# Computed interface of a three-helix minibinder on the PQQ synthesis protein PqqD

## The starting design and how it sat

The target was PqqD, coenzyme PQQ synthesis protein D from Bacillaceae, a small protein that binds the precursor peptide in the pathway making the cofactor PQQ. The binder was a minibinder of 88 residues.

Target sequence: METYIRQADLEAIEMEGSWVILNPNDYTVTKLNALGSVCWELLTKEQSVQSLTEQIQKDFEVSSEIVQNDITQFLGELMDAGLITK

Starting binder sequence: MTYLERIERLLRELDDLPRGDPGAERAFRAELDRVGVIPFRRIPRTLARLPGDPAEAERGFDGLSLEEIRRLLEVVRRRRRERARAAR

Folding the sequences together gives this model.
């Protein structure tokens, strides 16, 4: 089971309930929507796709399959942006 | 002009920006985007958007307040200065 965690050296600013994250290595900025921001807060500790899915389903009425696919793609985008690591 | 000089100029322009002038604010955001000192990464929205979510991140700096942009410019200035010192 793969787990993911936030990179240690990032600058993050919480803005009206969502996060804006600066990658200090290339100075890029990433803005997250509401669900992405929830995931981002959880990623202060190691998380799997399954654990994120379970926690999101506690708060939102979405199907497990839709959330799982969305989270998988989202984590891939964060990996590509250098914001999380395995 | 160096990246630090561009950042300093943008911060001064932001300080002098006419308040309540939407055209001036749009022009500043366009200039920020054009200069590229803070590349805005457009991550495709991969999670379902809930009702009430703000406009999607594809708008770049249009989705940030001027205060949020100032905070970003200040952080980038600090990090570039730190990088420059470490490289000496």
């Amino acid at each position: 089971m793969e787990t993911y965690i936030r990179q240690a050296d990032l600058e993050a600013i919480e803005m009206e309930g969502s996060w804006v994250i600066l990658n200090p290595n290339d100075y890029t900025v990433t803005k997250l929507n509401a669900l992405g921001s929830v995931c981002w807060e959880l990623l202060t500790k190691e998380q799997s796709v399954q654990s994120l899915t379970e926690q999101i389903q506690k708060d939102f009425e979405v199907s497990s399959e839709i959330v799982q696919n969305d989270i998988t793609q989202f984590l891939g985008e964060l990996m590509d942006a250098g914001l999380i690591t395995k | 002009m160096t990246y630090l000089e561009r950042i300093e100029r943008l911060l001064r322009e932001l300080d002098d920006l006419p308040r309540g002038d939407p055209g001036a604010e749009r022009a500043f955001r366009a200039e920020l985007d054009r200069v590229g000192v803070i590349p805005f990464r457009r991550i495709p929205r991969t999670l379902a958007r809930l009702p009430g979510d703000p406009a999607e991140a594809e708008r770049g700096f249009d989705g940030l307040s001027l205060e949020e942009i100032r905070r970003l410019l200040e952080v980038v200035r600090r990090r570039r200065r730190e990088r420059a010192r470490a490289a000496r």

Two parts of the binder met the target. A long loop, from Ile38 to Asp53, ran beside the target strand holding Tyr27 to Lys31, joined to it by backbone hydrogen bonds at Val29, and went on to the target helices around Leu35, Asp70 and Phe74. The binder's last helix covered the other strands: its Leu72 and Val75 met target Ile13, Val20 and Leu22, while its Arg78 and Arg79 faced the acidic Asp9 and Glu11.

Structures and binding effects alike were computed; nothing here was measured at the bench. Each candidate was compared with the template, meaning the best design so far.

## The helix's charged end and the helix-facing loop

The first candidate carried R78H. Arg78, on the binder's last helix, formed a salt bridge with target Glu11. There is reason to expect that R78H makes binding to the target weaker, so the template stayed as it was. His78 settled in no dependable position in the model. A likely reason is charge: histidine is shorter than arginine and mostly neutral near physiological pH, so it is a poorer partner for Glu11.

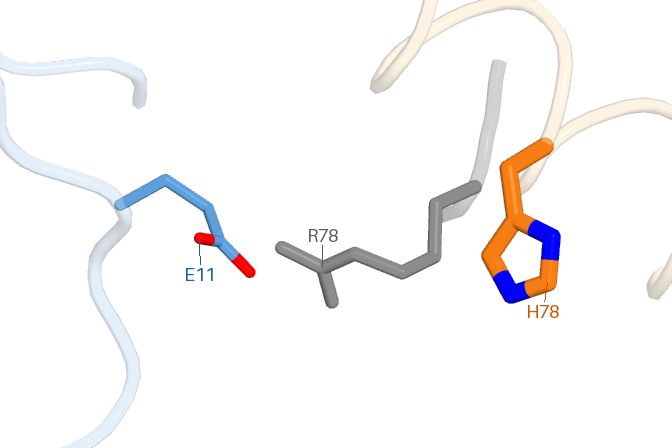
R78H near target Glu11, with the old side chain in gray, the new one in orange and the target's residues in blue. These views use one predicted model apiece and draw its polar contacts as dashes; some don't hold up in repeat predictions, and the text doesn't count them.

The next candidate combined L47R and R83K. Leu47, in the loop, lay against target Leu35, Asp70, Ile71 and Phe74; the side chain of Arg83, near the end of the helix, hydrogen-bonded to the backbone of Pro24. The short version for L47R with R83K: likely no change in predicted binding, and neither mutation was kept. Arg47 held Asp70 through its own backbone, Lys83 only grazed Tyr27, and the binder's Leu64 gained contact with Val20. The contacts do not explain why losing the nonpolar packing cost nothing.

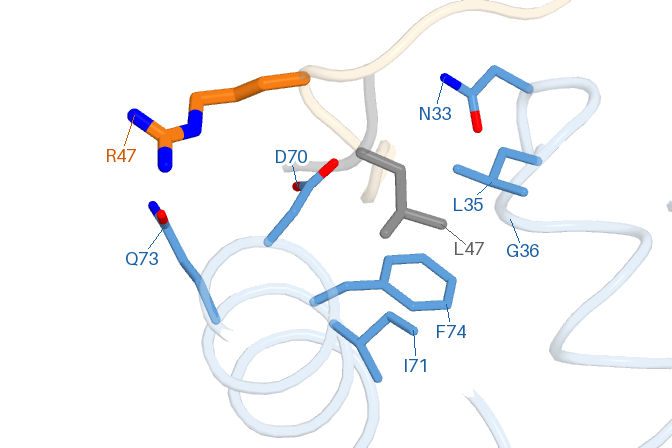
L47R among target residues Asn33, Leu35, Gly36, Asp70, Ile71, Gln73 and Phe74.

Another pair followed, L47F and R80E. Leu47 had the same neighbors as before, and Arg80, on the helix, lay against target Tyr27. In the binder, L47F with R80E, when compared with the template, produced tighter predicted binding, and both mutations were carried forward. Phe47 rested on Phe74, while Glu80 stayed against Tyr27 and added a hydrogen bond to it. Elsewhere, the binder's Tyr3 reached Tyr27, Arg49 formed a salt bridge with Asp70, and Leu50 lost Phe60. The new polar contacts may have helped, but the pair cannot be split.

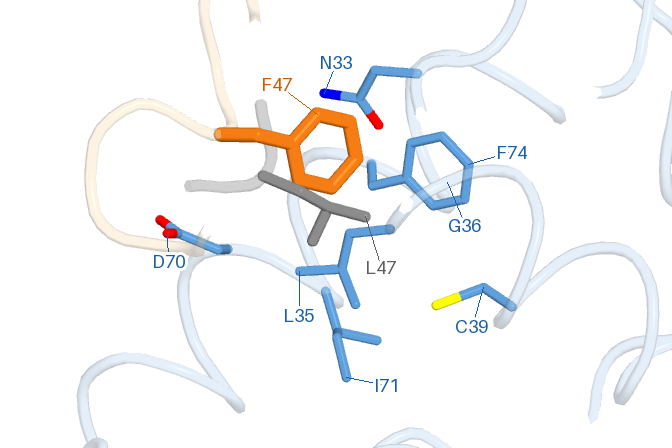
L47F among target residues Asn33, Leu35, Gly36, Cys39, Asp70, Ile71 and Phe74.

## The loop beside the target's edge strand

P39R came next. Pro39 touched target Thr28 and shared a backbone hydrogen bond with Val29. With P39R in place, the binder plausibly binds the target better, by prediction, and Arg39 joined the template. Its backbone now bonded with both Tyr27 and Val29, although the binder's Phe40 lost Val29. Proline has less backbone hydrogen-bonding capacity than other residues, which probably explains the extra bond.

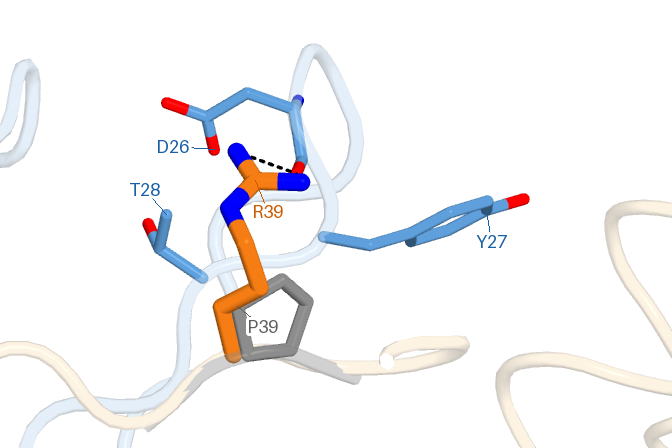
P39R beside target residues Asp26, Tyr27 and Thr28.

The following candidate carried I43R. Ile43 packed against target Thr30, Phe74 and Glu77. The I43R variant was scored against the template, and its predicted binding was judged equivalent; Ile43 was retained. Arg43 made only light contact with Lys31 and Glu77. Attraction to the acidic Glu77 may have offset the lost nonpolar packing.

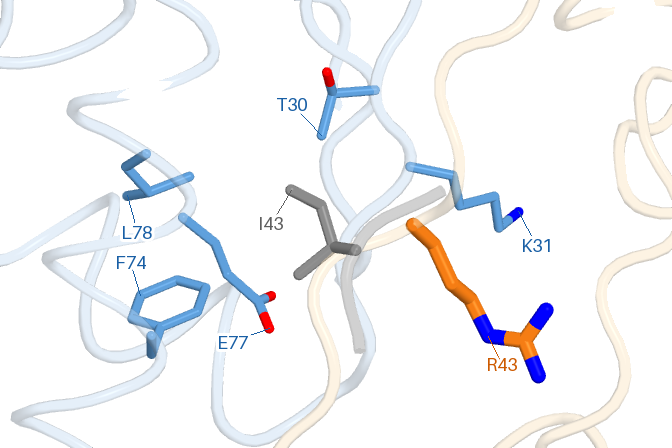
I43R near target residues Thr30, Lys31, Phe74, Glu77 and Leu78.

R41Q was then tried. Arg41 paired with Val29 through its backbone, and its side chain lay along target Asp80 and Ala81. In terms of predicted binding, R41Q was neither a gain nor a loss relative to the template, which kept Arg41. Gln41 preserved the backbone pairing and touched Thr28 instead, while the binder's Glu68 gained Val20. The surviving backbone link, which does not depend on the side chain, may be what mattered here.

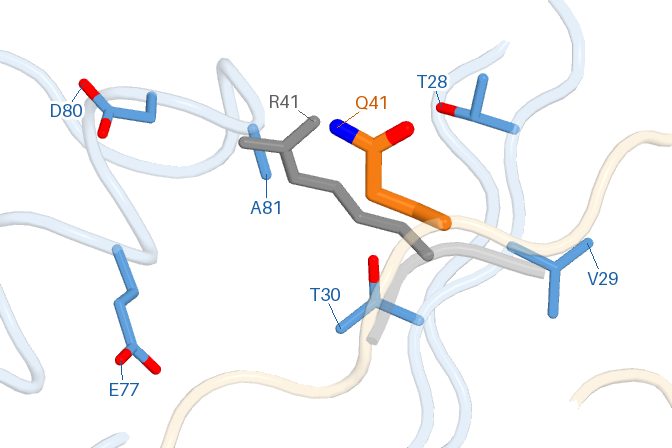
R41Q near target residues Thr28, Val29, Thr30, Glu77, Asp80 and Ala81.

## The last helix over Tyr27 and the strands

The next candidate paired D53S with E80H. Asp53, in the loop, touched target Asn33; Glu80 both hydrogen-bonded to Tyr27 and lay against it. There is reason to expect, from the computation, that D53S with E80H makes binding to the target weaker, and neither was adopted. Ser53 just grazed Leu35. His80 kept the hydrogen bond but lost the packing against Tyr27, a possible cause, though the change at Asp53 may have contributed.

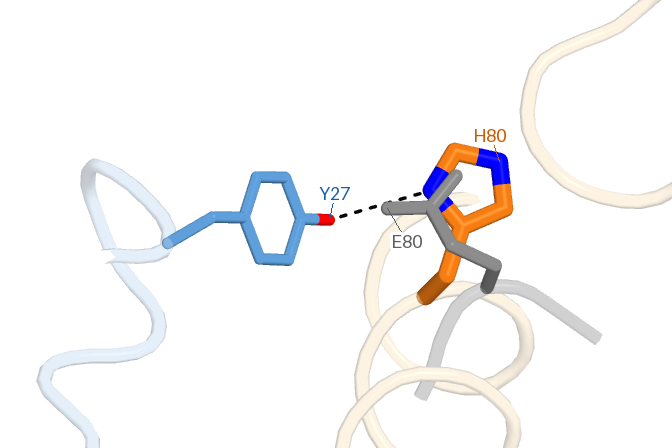
E80H facing target Tyr27.

E80W tested the same position alone, starting again from Glu80 with its hydrogen bond to, and packing against, Tyr27. The short version for E80W: likely worse binding, as modelled, and Glu80 stayed. Trp80 still stacked its bulk on Tyr27 but had no hydrogen bond to it, while the binder's Phe40 regained Val29. The lost polar contact is a plausible reason.

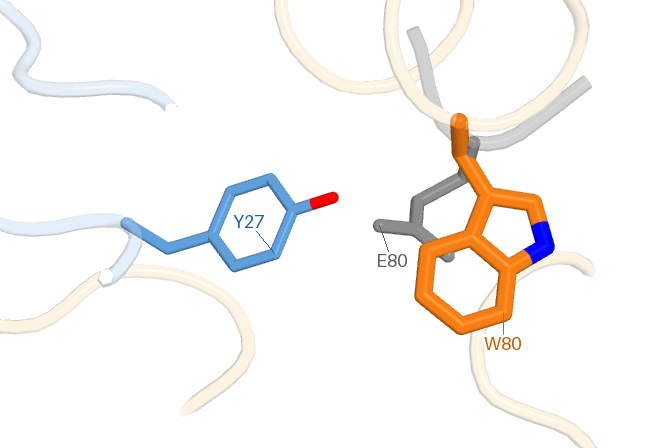
E80W facing target Tyr27.

E68F and L72F arrived together. Glu68 touched target Met15 and formed a salt bridge with Lys31; Leu72 sat against Ile13, Val20 and Val29. In the binder, E68F with L72F, when compared with the template, produced far looser predicted binding, and both were dropped. Phe68 met Ile13 and Met15, and Phe72 added Leu22 to its neighbors. The binder's Phe40 gained Val29, Arg71 gained a salt bridge with Glu11, and Arg79 exchanged its own salt bridge with Glu11 for contact with Tyr27. Losing the charge pairing with Lys31 may have hurt, but the contacts do not account for so large a drop.

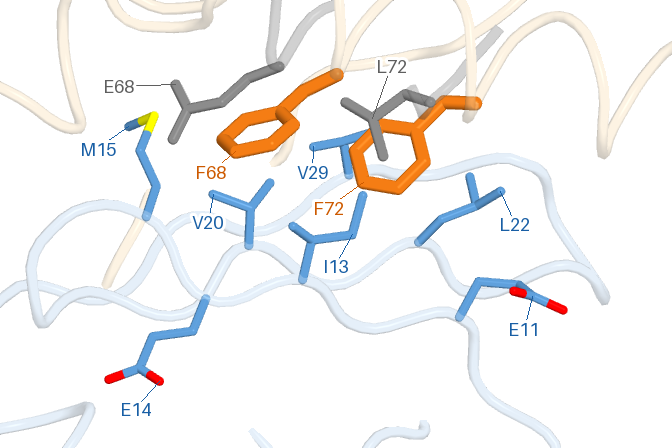
E68F and L72F over target residues Glu11, Ile13, Glu14, Met15, Val20, Leu22 and Val29.

V75I was a smaller change. Val75 touched target Glu11 and Leu22. With V75I in place, the binder plausibly binds the target better, according to the model, and Ile75 entered the template. It kept both contacts and added Ile13, while the binder's Thr46 lost Phe74. The slightly larger nonpolar side chain probably suited these greasy neighbors.

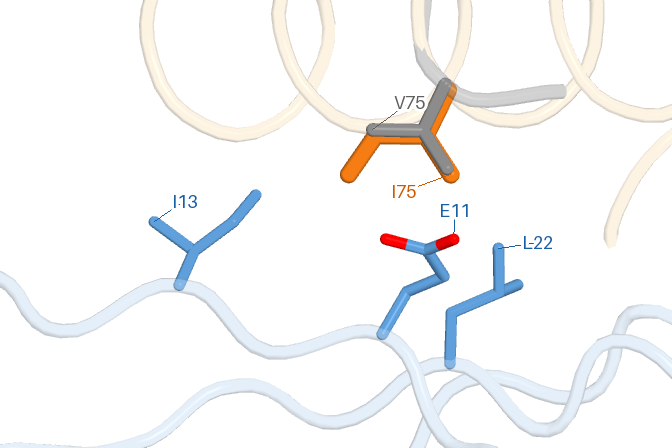
V75I near target residues Glu11, Ile13 and Leu22.

## The loop around Leu35 and Asp70

F47M returned to the loop. Phe47 now packed against target Leu35, Asp70, Ile71 and Phe74. The F47M variant was scored against the template, and its predicted binding was judged equivalent; Phe47 remained. Met47 touched only Asp70, to which its backbone also hydrogen-bonded. The binder's Thr46 gained Asp70, Leu50 exchanged Val62 for Phe60, and Arg49 lost its salt bridge with Asp70. The new backbone bond may have made up for some of the lost packing.

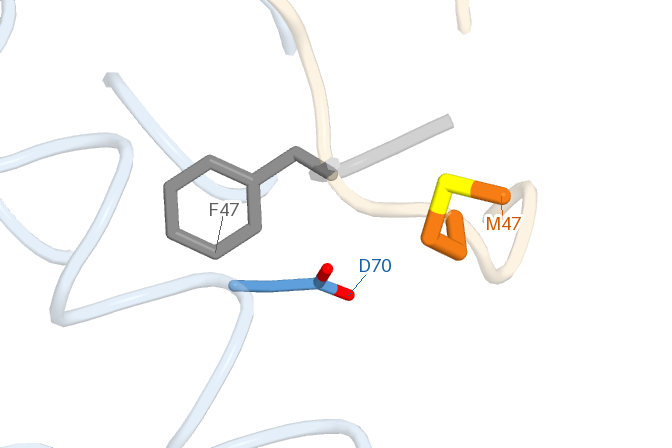
F47M near target Asp70, with the old binder laid onto the new model.

In the next candidate, L50Y, the old Leu50 lay against target Leu35 and Val62. In terms of predicted binding, L50Y was neither a gain nor a loss relative to the template, and Leu50 stayed. Tyr50 kept both neighbors, added Phe60 and hydrogen-bonded to Asp70. The binder's Phe47 reached Gly36 and Cys39, and Arg49 reached Ile66, but Arg83 lost its bond to the backbone of Pro24. That loss may have balanced the gains.

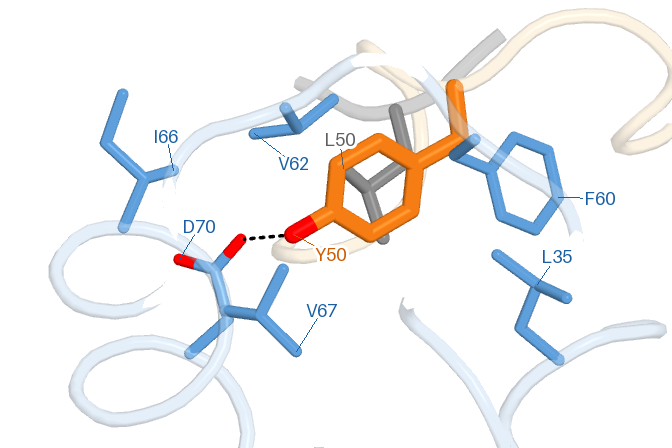
L50Y among target residues Leu35, Phe60, Val62, Ile66, Val67 and Asp70.

R39N was combined with F47A. Arg39 paired with Tyr27 and Val29 through its backbone, and its side chain hydrogen-bonded to the backbone of Asp26; Phe47 packed against Leu35, Asp70, Ile71 and Phe74. There is reason to expect that R39N with F47A makes predicted binding to the target weaker, so the template did not change. Asn39 kept the backbone pairing and touched Thr28, but lost Asp26. Ala47 bonded to Asp70 through its backbone, Thr46 gained Asp70, and Arg49 lost its salt bridge there. Asparagine's shorter side chain may explain the loss of Asp26, but this pair alone cannot apportion the damage.

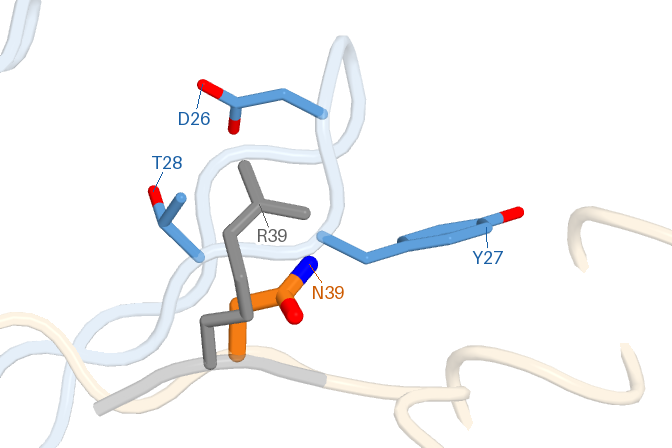
R39N beside target residues Asp26, Tyr27 and Thr28.

F47A came back with L50A. Phe47 had the same four neighbors, and Leu50 lay against Leu35 and Val62. The short version for F47A with L50A: likely no change in predicted binding, and neither was kept. Ala47 again bonded to Asp70 through its backbone, and Ala50 merely brushed Ala34 and Phe60. Thr46 exchanged Gln73 for Leu35, and Arg49 again lost Asp70. The contacts do not show why so much trimming was tolerated. The result does shift suspicion for the previous loss toward R39N, unless L50A masked a cost.

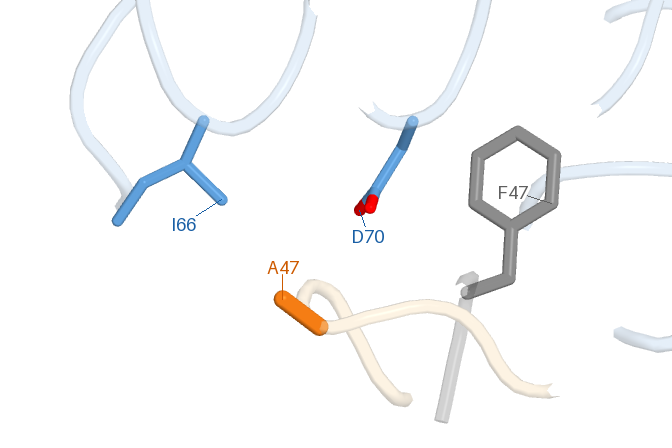
F47A near target residues Ile66 and Asp70, with the old binder laid onto the new model.

## The strand face around Val20

F40Y and L64F were tried together. Phe40 touched target Lys31, and Leu64, in the loop before the last helix, met Val20 and Lys31. In the binder, F40Y with L64F, when compared with the template, produced tighter predicted binding, and both were carried forward. Tyr40 only skimmed Val29, whereas Phe64 covered Val20, Val29 and Lys31. Phe47 gained Gly36 and Leu72 gained Leu22, while Ile75 and Val76 lost Leu22. The larger aromatic at 64 is a plausible contributor, though F40Y was not tested apart.

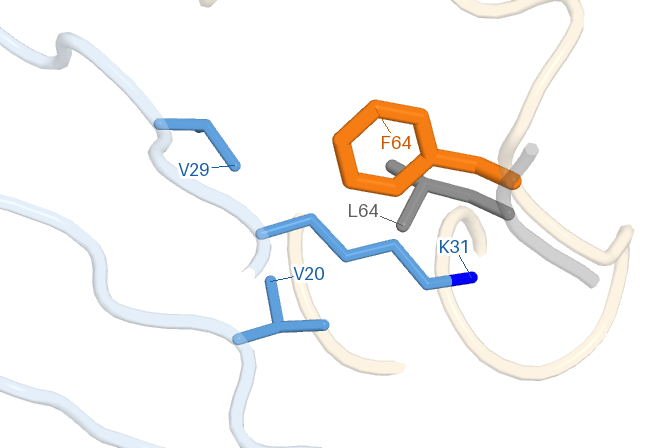
L64F against target residues Val20, Val29 and Lys31.

L72F was then paired with R83Q. Leu72 sat against target Ile13, Val20, Leu22 and Val29; the side chain of Arg83 hydrogen-bonded to the backbone of Pro24, and the residue also bonded to Tyr27. With L72F and R83Q in place, the binder plausibly binds the target far worse, by prediction, and the template was left alone. Phe72 lost Leu22, and Gln83 found no steady partner. The binder's Arg39 gained Thr28 and Ile75 gained Leu22. The lost hydrogen bonds may have contributed, as may phenylalanine's greater bulk.

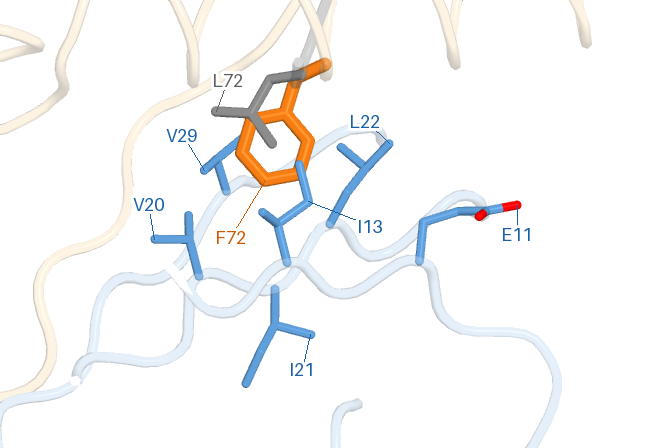
L72F over target residues Glu11, Ile13, Val20, Ile21, Leu22 and Val29.

## The final design

The best design overall was the last template, carrying L47F, R80E, P39R, V75I, F40Y and L64F. It was predicted to bind far better than the start, and its interface was modelled with confidence.

Final binder sequence: MTYLERIERLLRELDDLPRGDPGAERAFRAELDRVGVIRYRRIPRTFARLPGDPAEAERGFDGFSLEEIRRLLEIVRRRERERARAAR

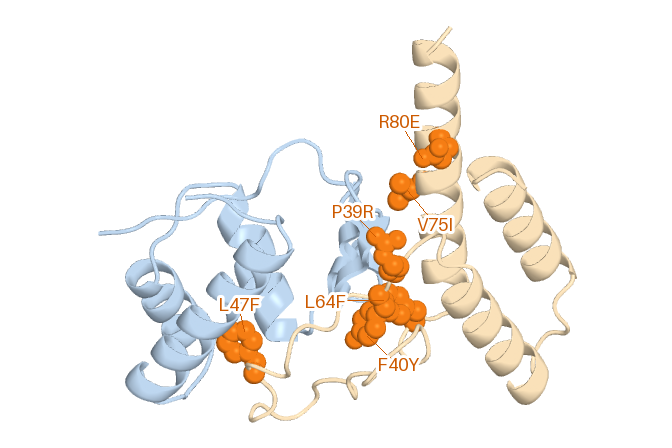
The whole final complex, with the target in pale blue, the binder in pale orange and the side chains that differ from the start as orange spheres.

## What this target wants from a binder

The predictions favor a loop paired by its backbone with Tyr27 and Val29. Arginine was preferred to proline at 39; asparagine there was seen only in a weaker pair. The side chains at 41 and 43 seemed replaceable.

Over Ile13, Val20, Leu22 and Val29, the predictions favor nonpolar side chains of fitting size: isoleucine at 75, leucine at 72 and, less certainly, phenylalanine at 64. Phenylalanine at 72 is best avoided, since both pairs containing it fell far behind, though neither isolates it.

Charge should complement the target. Arginine at 78 suits Glu11, and histidine does not replace it. Glutamate at 68 can pair with Lys31, though its value was never isolated. At 80, glutamate that both bonds to and packs against Tyr27 is favored; tryptophan scored worse alone, and histidine did so alongside D53S. Arginine at 83 is a sensible default, but its worth remains unresolved.

Positions 47 and 50, near Leu35 and Asp70, look forgiving: methionine at 47, tyrosine at 50, and alanine at both together were all predicted to change little. Effort is better spent on the strand pairing and the last helix.